The target is an Immunity protein 35 domain-containing protein from Actinomycetes.

Target sequence: MSESNIWAPEPDEYALLRDEIDRAPRLFALCELDRDETDWEVTEGRVFAWGLAFPDRAQLVSTDGRDRGTFQSADRAAEIFARTAEVRLVYPSERP

Starting nanobody binder, numbered sequentially along the chain: DVQLVESGGGLVQAGGSLRLSCAASGFSSSSPVSYWGRQAPGKGREWVSGIGFFSRHKAYASSVKGRFTISRDNAKNTLYLQMNNLKPEDTALYYCAKITMSDDGTVYWGQGTQVTVSS

Here is the predicted structure of the unmutated complex.
């Protein structure tokens, strides 16, 4: 028989972890937008960074994985990078 | 050591043109050099033009739109600003900026290159 996957916790071990797992940081993306100059509709969005939003900070990594850092918040990171492009902060788990 | 080095400034008559360059070196961060700013004597820093991470979207301050063109050569890690139809009010120290994710999102500035437009 194959060995069980040792990565999966048992149900009672899950209960011990539940409180910390329920406080998981929020996944977010920073996206650069392009627009059609004729009707101003968004024609393309491209993710340039992913992040985890903790209550006191945001951890950010570029899509190519070569640039990483810590920001005061996801909003602060979006504000800084908006200096270069039209930027959107997106929380994929909270999309309609 | 990390450096942003601007060049191409100088003295030019009104209506003239200059092309600024900004070369980045020594950075471990792969973030591109992304925007130009300027500072006239006795004034605060003014954002001039920015270019998106994928080089598709270019933005300009209203005061320079139609006269200035930003571009970037990612292979050379170099940012450019083509300045046409220069006016005396464009006289300023021009500097480029690189936003990194290291050091809590530190923005690095070059020392700048002086542009002086005589009437």
């Amino acid at each position: 028989m194959s060995e069980s996957n040792i990565w999966a916790p048992e149900p009672d071990e899950y209960a011990l972890l539940r409180d910390e797992i329920d406080r998981a940081p929020r996944l977010f993306a920073l996206c650069e937008l392009d627009r059609d100059e004729t009707d101003w509709e968004v024609t393309e969005g491209r993710v340039f960074a992913w992040g985890l939003a903790f209550p006191d900070r945001a951890q950010l990594v570029s899509t190519d994985g070569r640039d990483r850092g810590t920001f005061q918040s996801a909003d602060r990171a979006a504000e800084i990078f908006a200096r270069t492009a039209e930027v959107r902060l997106v929380y994929p788990s909270e999309r309609p | 050591d990390v450096q942003l080095v601007e060049s191409g400034g100088g003295l030019v008559q009104a209506g003239g043109s200059l092309r600024l360059s900004c070369a980045a070196s020594g950075f471990s961060s792969s973030s591109p050099v992304s925007y130009w700013g300027r500072q006239a004597p006795g004034k605060g820093r003014e954002w001039v033009s920015g270019i998106g991470f994928f080089s598709r979207h270019k933005a300009y301050a209203s005061s320079v739109k139609g006269r200035f063109t930003i571009s970037r050569d990612n292979a050379k890690n170099t940012l450019y600003l083509q300045m046409n139809n220069l006016k005396p009010e464009d006289t300023a120290l021009y500097y480029c900026a690189k936003i990194t994710m290291s050091d809590d999102g530190t923005v690095y500035w070059g020392q700048g290159t002086q542009v002086t437009v005589s009437s």

All structures and binding effects described here are computed predictions, not measurements.

Problem: Is S29->N/I99->Y/S102->D/G105->R, in the binder's CDR1 and CDR3 loops, likely to strengthen binding?

Solution: No, it is predicted to weaken it. Neither this candidate nor the starting design can be placed reliably on the target, so contacts cannot explain why. The starting sequence remains the working design.

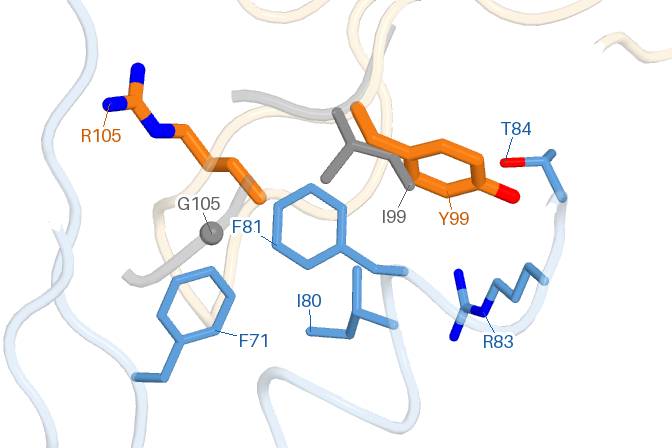
I99->Y/G105->R near target F71, F81 and R83, with old side chains gray, new ones orange and target residues blue. Each close-up shows one of several predicted models, with close polar atoms joined by dashes; some don't hold up in repeat predictions, and the text doesn't count them.

Problem: How does F54->S, in CDR2, change affinity for the target?

Solution: It lowers predicted affinity and is dropped. An aromatic ring gives way to a small polar group, but without a dependable structure the cause is unclear.

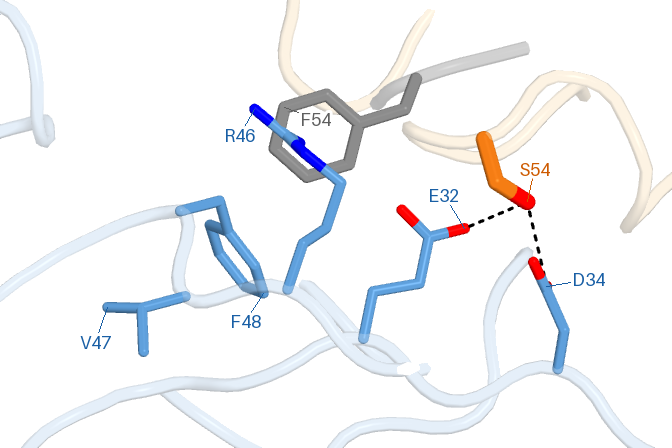
F54->S beside target E32, R46 and F48.

Problem: Is the effect of F53->G/F54->S/R56->N/M101->F, in CDR2 and CDR3, positive, negative or null?

Solution: Negative for predicted affinity, so the working design stands. Again there is no trustworthy complex to interpret.

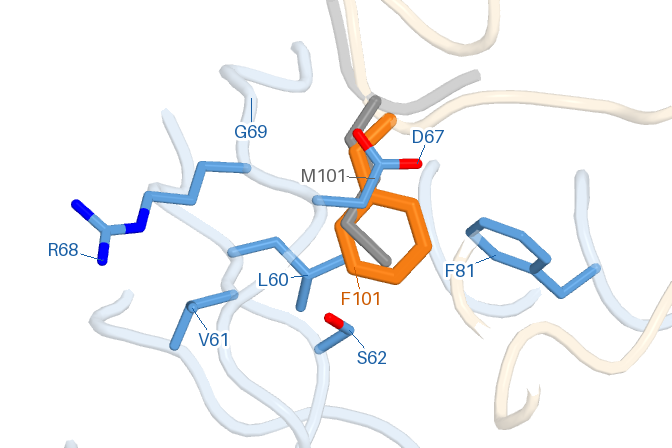
M101->F among target L60, V61, R68 and F81.

Problem: What happens to binding with H57->S, in CDR2?

Solution: Predicted binding improves greatly, and this candidate becomes the working design. The binder now takes a defined position. Its S57 hydrogen-bonds to the backbone of target L33 and, through its own backbone, to target D34. A small hydroxyl side chain may fit against this strand where a histidine ring cannot.

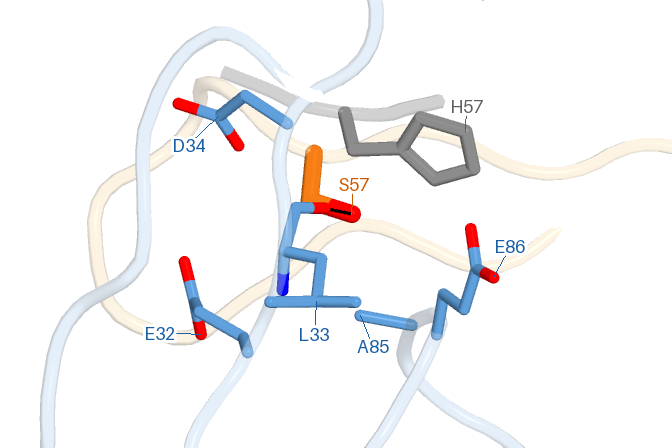
H57->S beside target E32, L33 and D34.

Problem: Is S34->L/F54->E/T100->Y/M101->F, spanning all three CDRs, an improvement or a regression?

Solution: A large predicted regression. In the working design, binder S34 rests on target T84, binder F54 lies against target E32 and R46 to F48, and binder M101 nestles among target residues including L60, V61, F71 and F81. The candidate has no clear placement. Glutamate near target E32 may be repelled, but no mutation is isolated here.

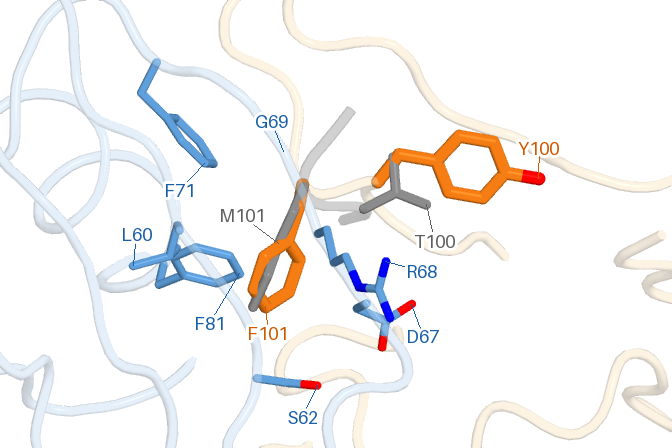
T100->Y/M101->F near target L60, D67, F71 and F81.

Problem: If Y35->W/F54->M/S102->Y/D104->E were made across the three CDRs, would binding suffer?

Solution: Yes, modelled binding suffers badly. Binder Y35 hydrogen-bonds to and rests against target R83, whereas W35 finds no lasting contact. Binder D104 bonds to the backbones of target T70 and Q72 and forms a salt bridge with target R76; E104 only grazes the surface. Binder M54 keeps its backbone bond to target E32, and position 102 stays peripheral. The losses at 35 and 104 are plausible causes, though CDR1 also exchanges hydrogen-bond partners.

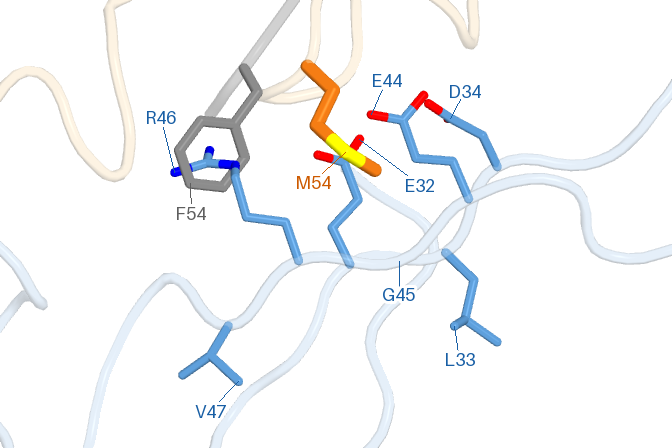
F54->M beside target E32, D34, E44 and R46.

Problem: Is S29->Y/S30->Y/S31->H/G105->M likely to strengthen binding?

Solution: No, binding is predicted to be much weaker. The three CDR1 serines hydrogen-bond to target D64 and D67, while G105 in CDR3 skims target F71 and I80. With all four enlarged, the binder has no settled position, perhaps because the rings crowd the aspartates.

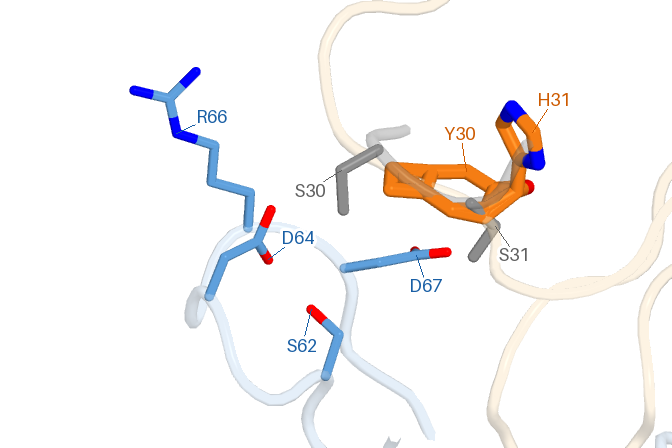
S30->Y/S31->H overlaid on the working design's pose, near target S62, D64, R66 and D67.

Problem: How does S31->N alone, in CDR1, change affinity?

Solution: Computed affinity falls. Asparagine keeps the hydrogen bond to target loop residue D67 and adds packing there, while binder D104 gains a bond to target Q72. These contacts do not explain the decline, and serine stays.

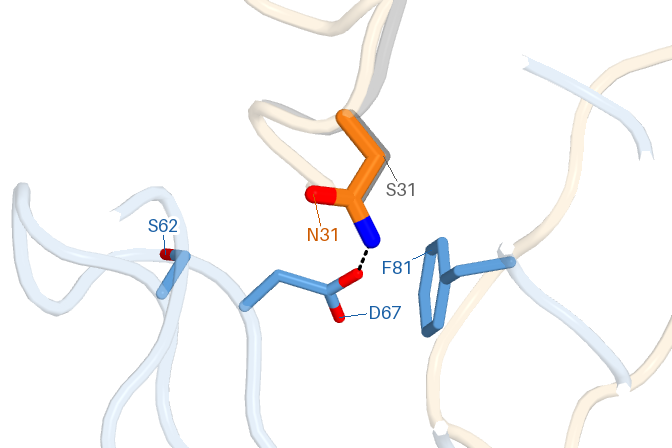
S31->N beside target S62, D67 and F81.

Problem: Is the effect of S34->E/G52->T/F54->W/S102->Y, across the three CDRs, positive, negative or null?

Solution: Strongly negative in the prediction, with no reliable complex. Binder S34 and G52 both lie by target T84, and binder F54 sits against the target strands carrying E32 and F48. Every mutation adds bulk, so crowding is possible, though none can be blamed individually.

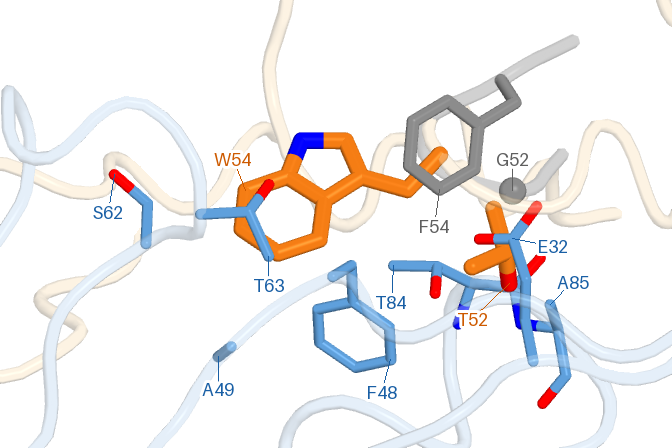
G52->T/F54->W overlaid on the working design's pose, near target E32, F48 and T84.

Problem: What happens to binding with F54->S/R56->S/M101->F/S102->L, in CDR2 and CDR3?

Solution: Predicted binding improves, and all four mutations enter the working design. Binder S54 keeps the backbone bond to target E32. Binder R56 forms salt bridges with target D34 and E44 but sits near the target's positive R46; S56 hydrogen-bonds to D34 and may relieve that repulsion.

Binder F101 occupies methionine's site against target L60, V61 and F81, a plausible home for a ring, although the backbone bond to target T70 goes. Binder L102 makes no persistent contact. Elsewhere, binder K58 gains a salt bridge with target E37. No single mutation earns the credit, and since F54->S alone sets the starting design back, context may matter.

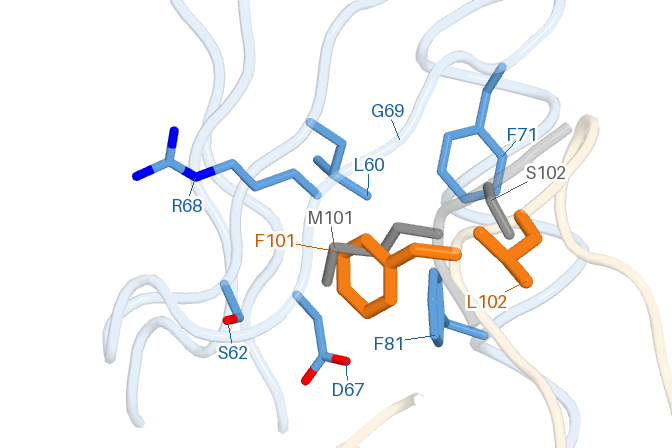
M101->F/S102->L near target L60, R68, F71 and F81.

Problem: Is S56->L/T100->R/F101->H/D104->G, in CDR2 and CDR3, an improvement or a regression?

Solution: A severe predicted regression, leaving the binder's placement uncertain. The mutations remove the hydroxyl beside target D34 and the carboxylate paired with target R76. They also bring charge and polarity toward the target's hydrophobic F81. Any of these could contribute.

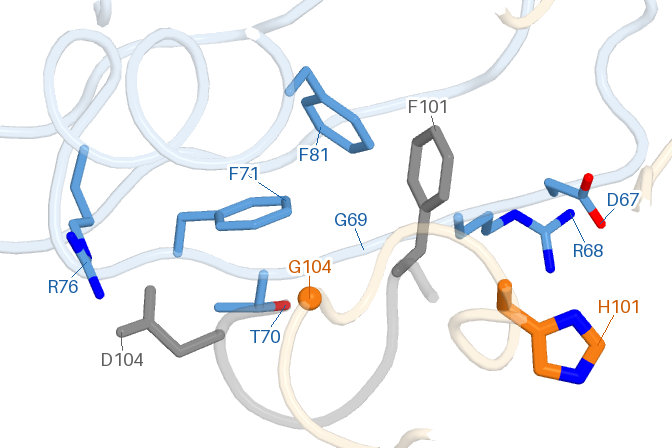
F101->H/D104->G near target T70, F71, R76 and F81.

Problem: If I99->V were made in CDR3, would binding suffer?

Solution: No, it is expected to hold about steady. Valine still meets F81 and T84 on the target helix but gives up I80 and R83, suggesting that those two contacts add little. The working design keeps isoleucine.

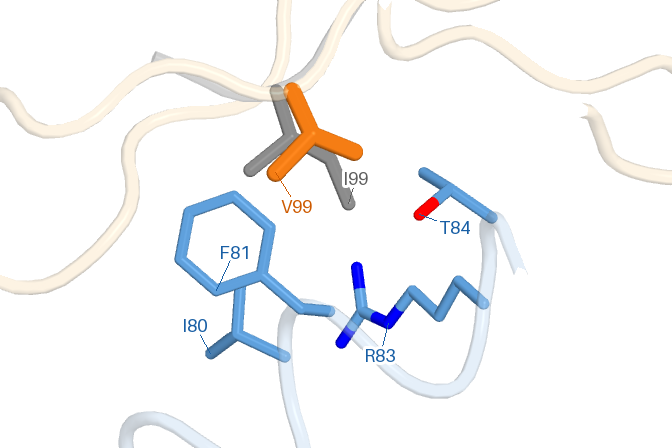
I99->V against target I80, F81, R83 and T84.

Problem: Is G52->Q, in CDR2, likely to strengthen binding?

Solution: No, predicted binding drops sharply, and no convincing complex emerges. Glycine only brushes target E32, T84 and A85. There may be no room for a side chain, or the loop may need glycine's backbone freedom. Either reading also fits the earlier candidate carrying G52->T.

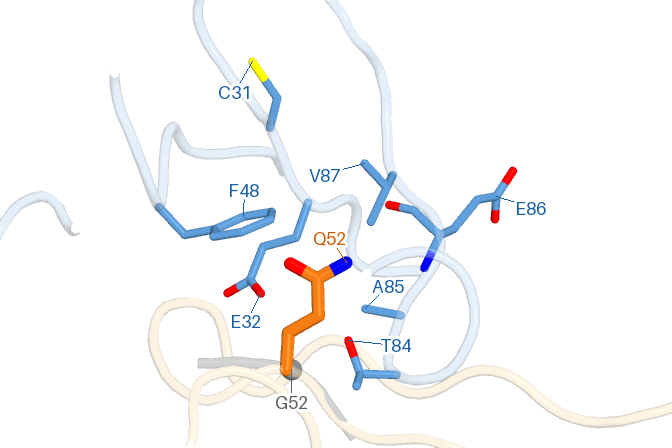
G52->Q overlaid on the working design's pose, near target E32, T84 and A85.

Problem: How does S30->L/G52->P/S56->G/F101->K, across the three CDRs, change affinity?

Solution: Modelled affinity falls steeply, and the binding position becomes unclear. The candidate loses serines that bond to target D67 and D34, constrains the binder's backbone at 52, and puts a charge into the site by target L60 and F81. Their effects cannot be separated.

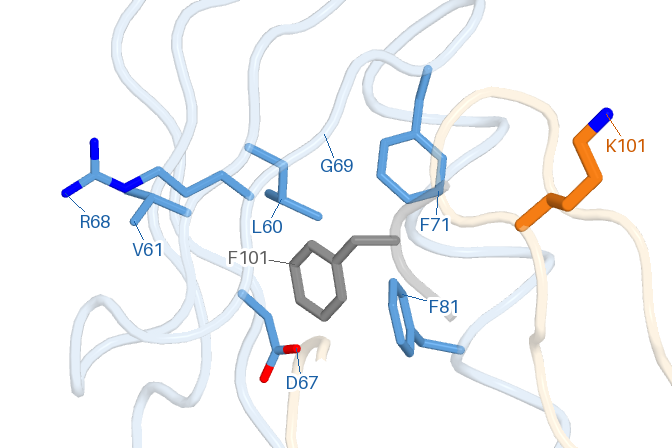
F101->K overlaid on the working design's pose, among target L60, V61, F71 and F81.

Problem: Is the effect of V33->A/I99->V/D103->N/V107->T, in CDR1 and CDR3, positive, negative or null?

Solution: Positive for predicted affinity, and this becomes the working design. Binder A33 and V99 both still rest on target F81 and T84. Binder N103, like the aspartate it replaces, only grazes target T70, and binder T107 loses a faint contact with target R83.

A new hydrogen bond joins the backbones of binder G52 and target T84. Smaller side chains may let the binder settle closer to the helix, although I99->V alone is about neutral and the other mutations are untested singly.

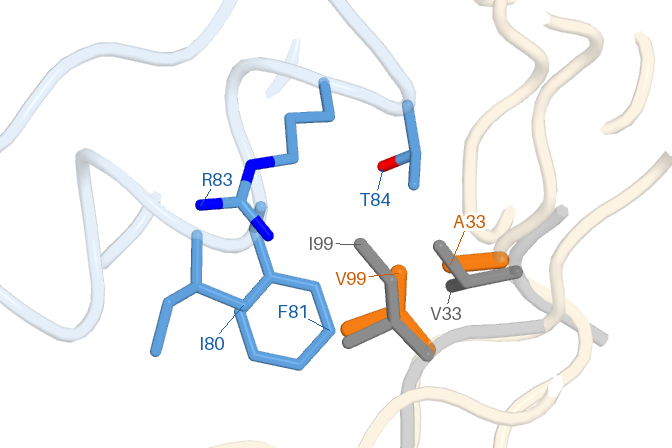
V33->A/I99->V against target I80, F81, R83 and T84.

Problem: What happens to binding with S57->Q, in CDR2?

Solution: Predicted binding gets much weaker, so serine stays. In the working design, binder S57 hydrogen-bonds to target E32, D34 and R46, whereas glutamine makes only glancing contacts. Binder W47 and A59 also lose their packing against target R83 and A85, respectively. Since histidine fares poorly too, this position seems to need a short side chain, with polarity alone insufficient.

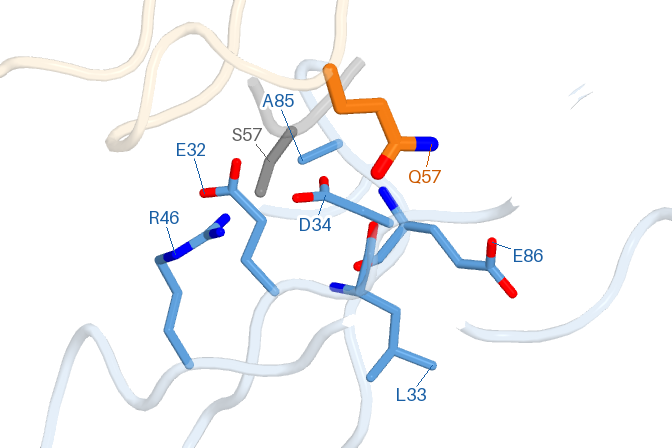
S57->Q beside target E32, D34 and R46.

The best design overall carries V33->A/F54->S/R56->S/H57->S/I99->V/M101->F/S102->L/D103->N/V107->T. It is predicted to bind far better than the start, with moderate confidence in its modelled interface.

Final sequence: DVQLVESGGGLVQAGGSLRLSCAASGFSSSSPASYWGRQAPGKGREWVSGIGFSSSSKAYASSVKGRFTISRDNAKNTLYLQMNNLKPEDTALYYCAKVTFLNDGTTYWGQGTQVTVSS

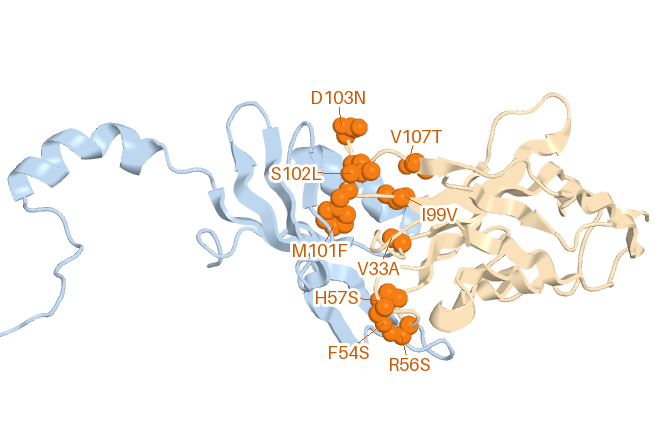
The whole final complex, with the target pale blue, the binder pale orange and side chains that differ from the start as orange spheres.

Against this target, the predictions favor small polar CDR2 residues facing the target's charged E32, D34 and R46. Serine at binder 57 has the clearest support, while serines at 54 and 56 are supported only as part of a group. Glycine at binder 52 and serine at binder 31, beside target D67, are both preferred to their tested replacements.

Around target F81, the favored binder offers hydrophobic groups: compact A33 and V99 against the helix, aromatic F53, and F101 reaching target L60 and V61. Binder Y35 and framework W47 lie against target R83, and binder D104 links to target T70, Q72 and R76.

The predictions disfavor larger side chains at binder 52 and 57. With less certainty, because those mutations come in combinations, they also disfavor rings at binder 29 to 31, polar or charged residues at 101, and replacing Y35 or D104.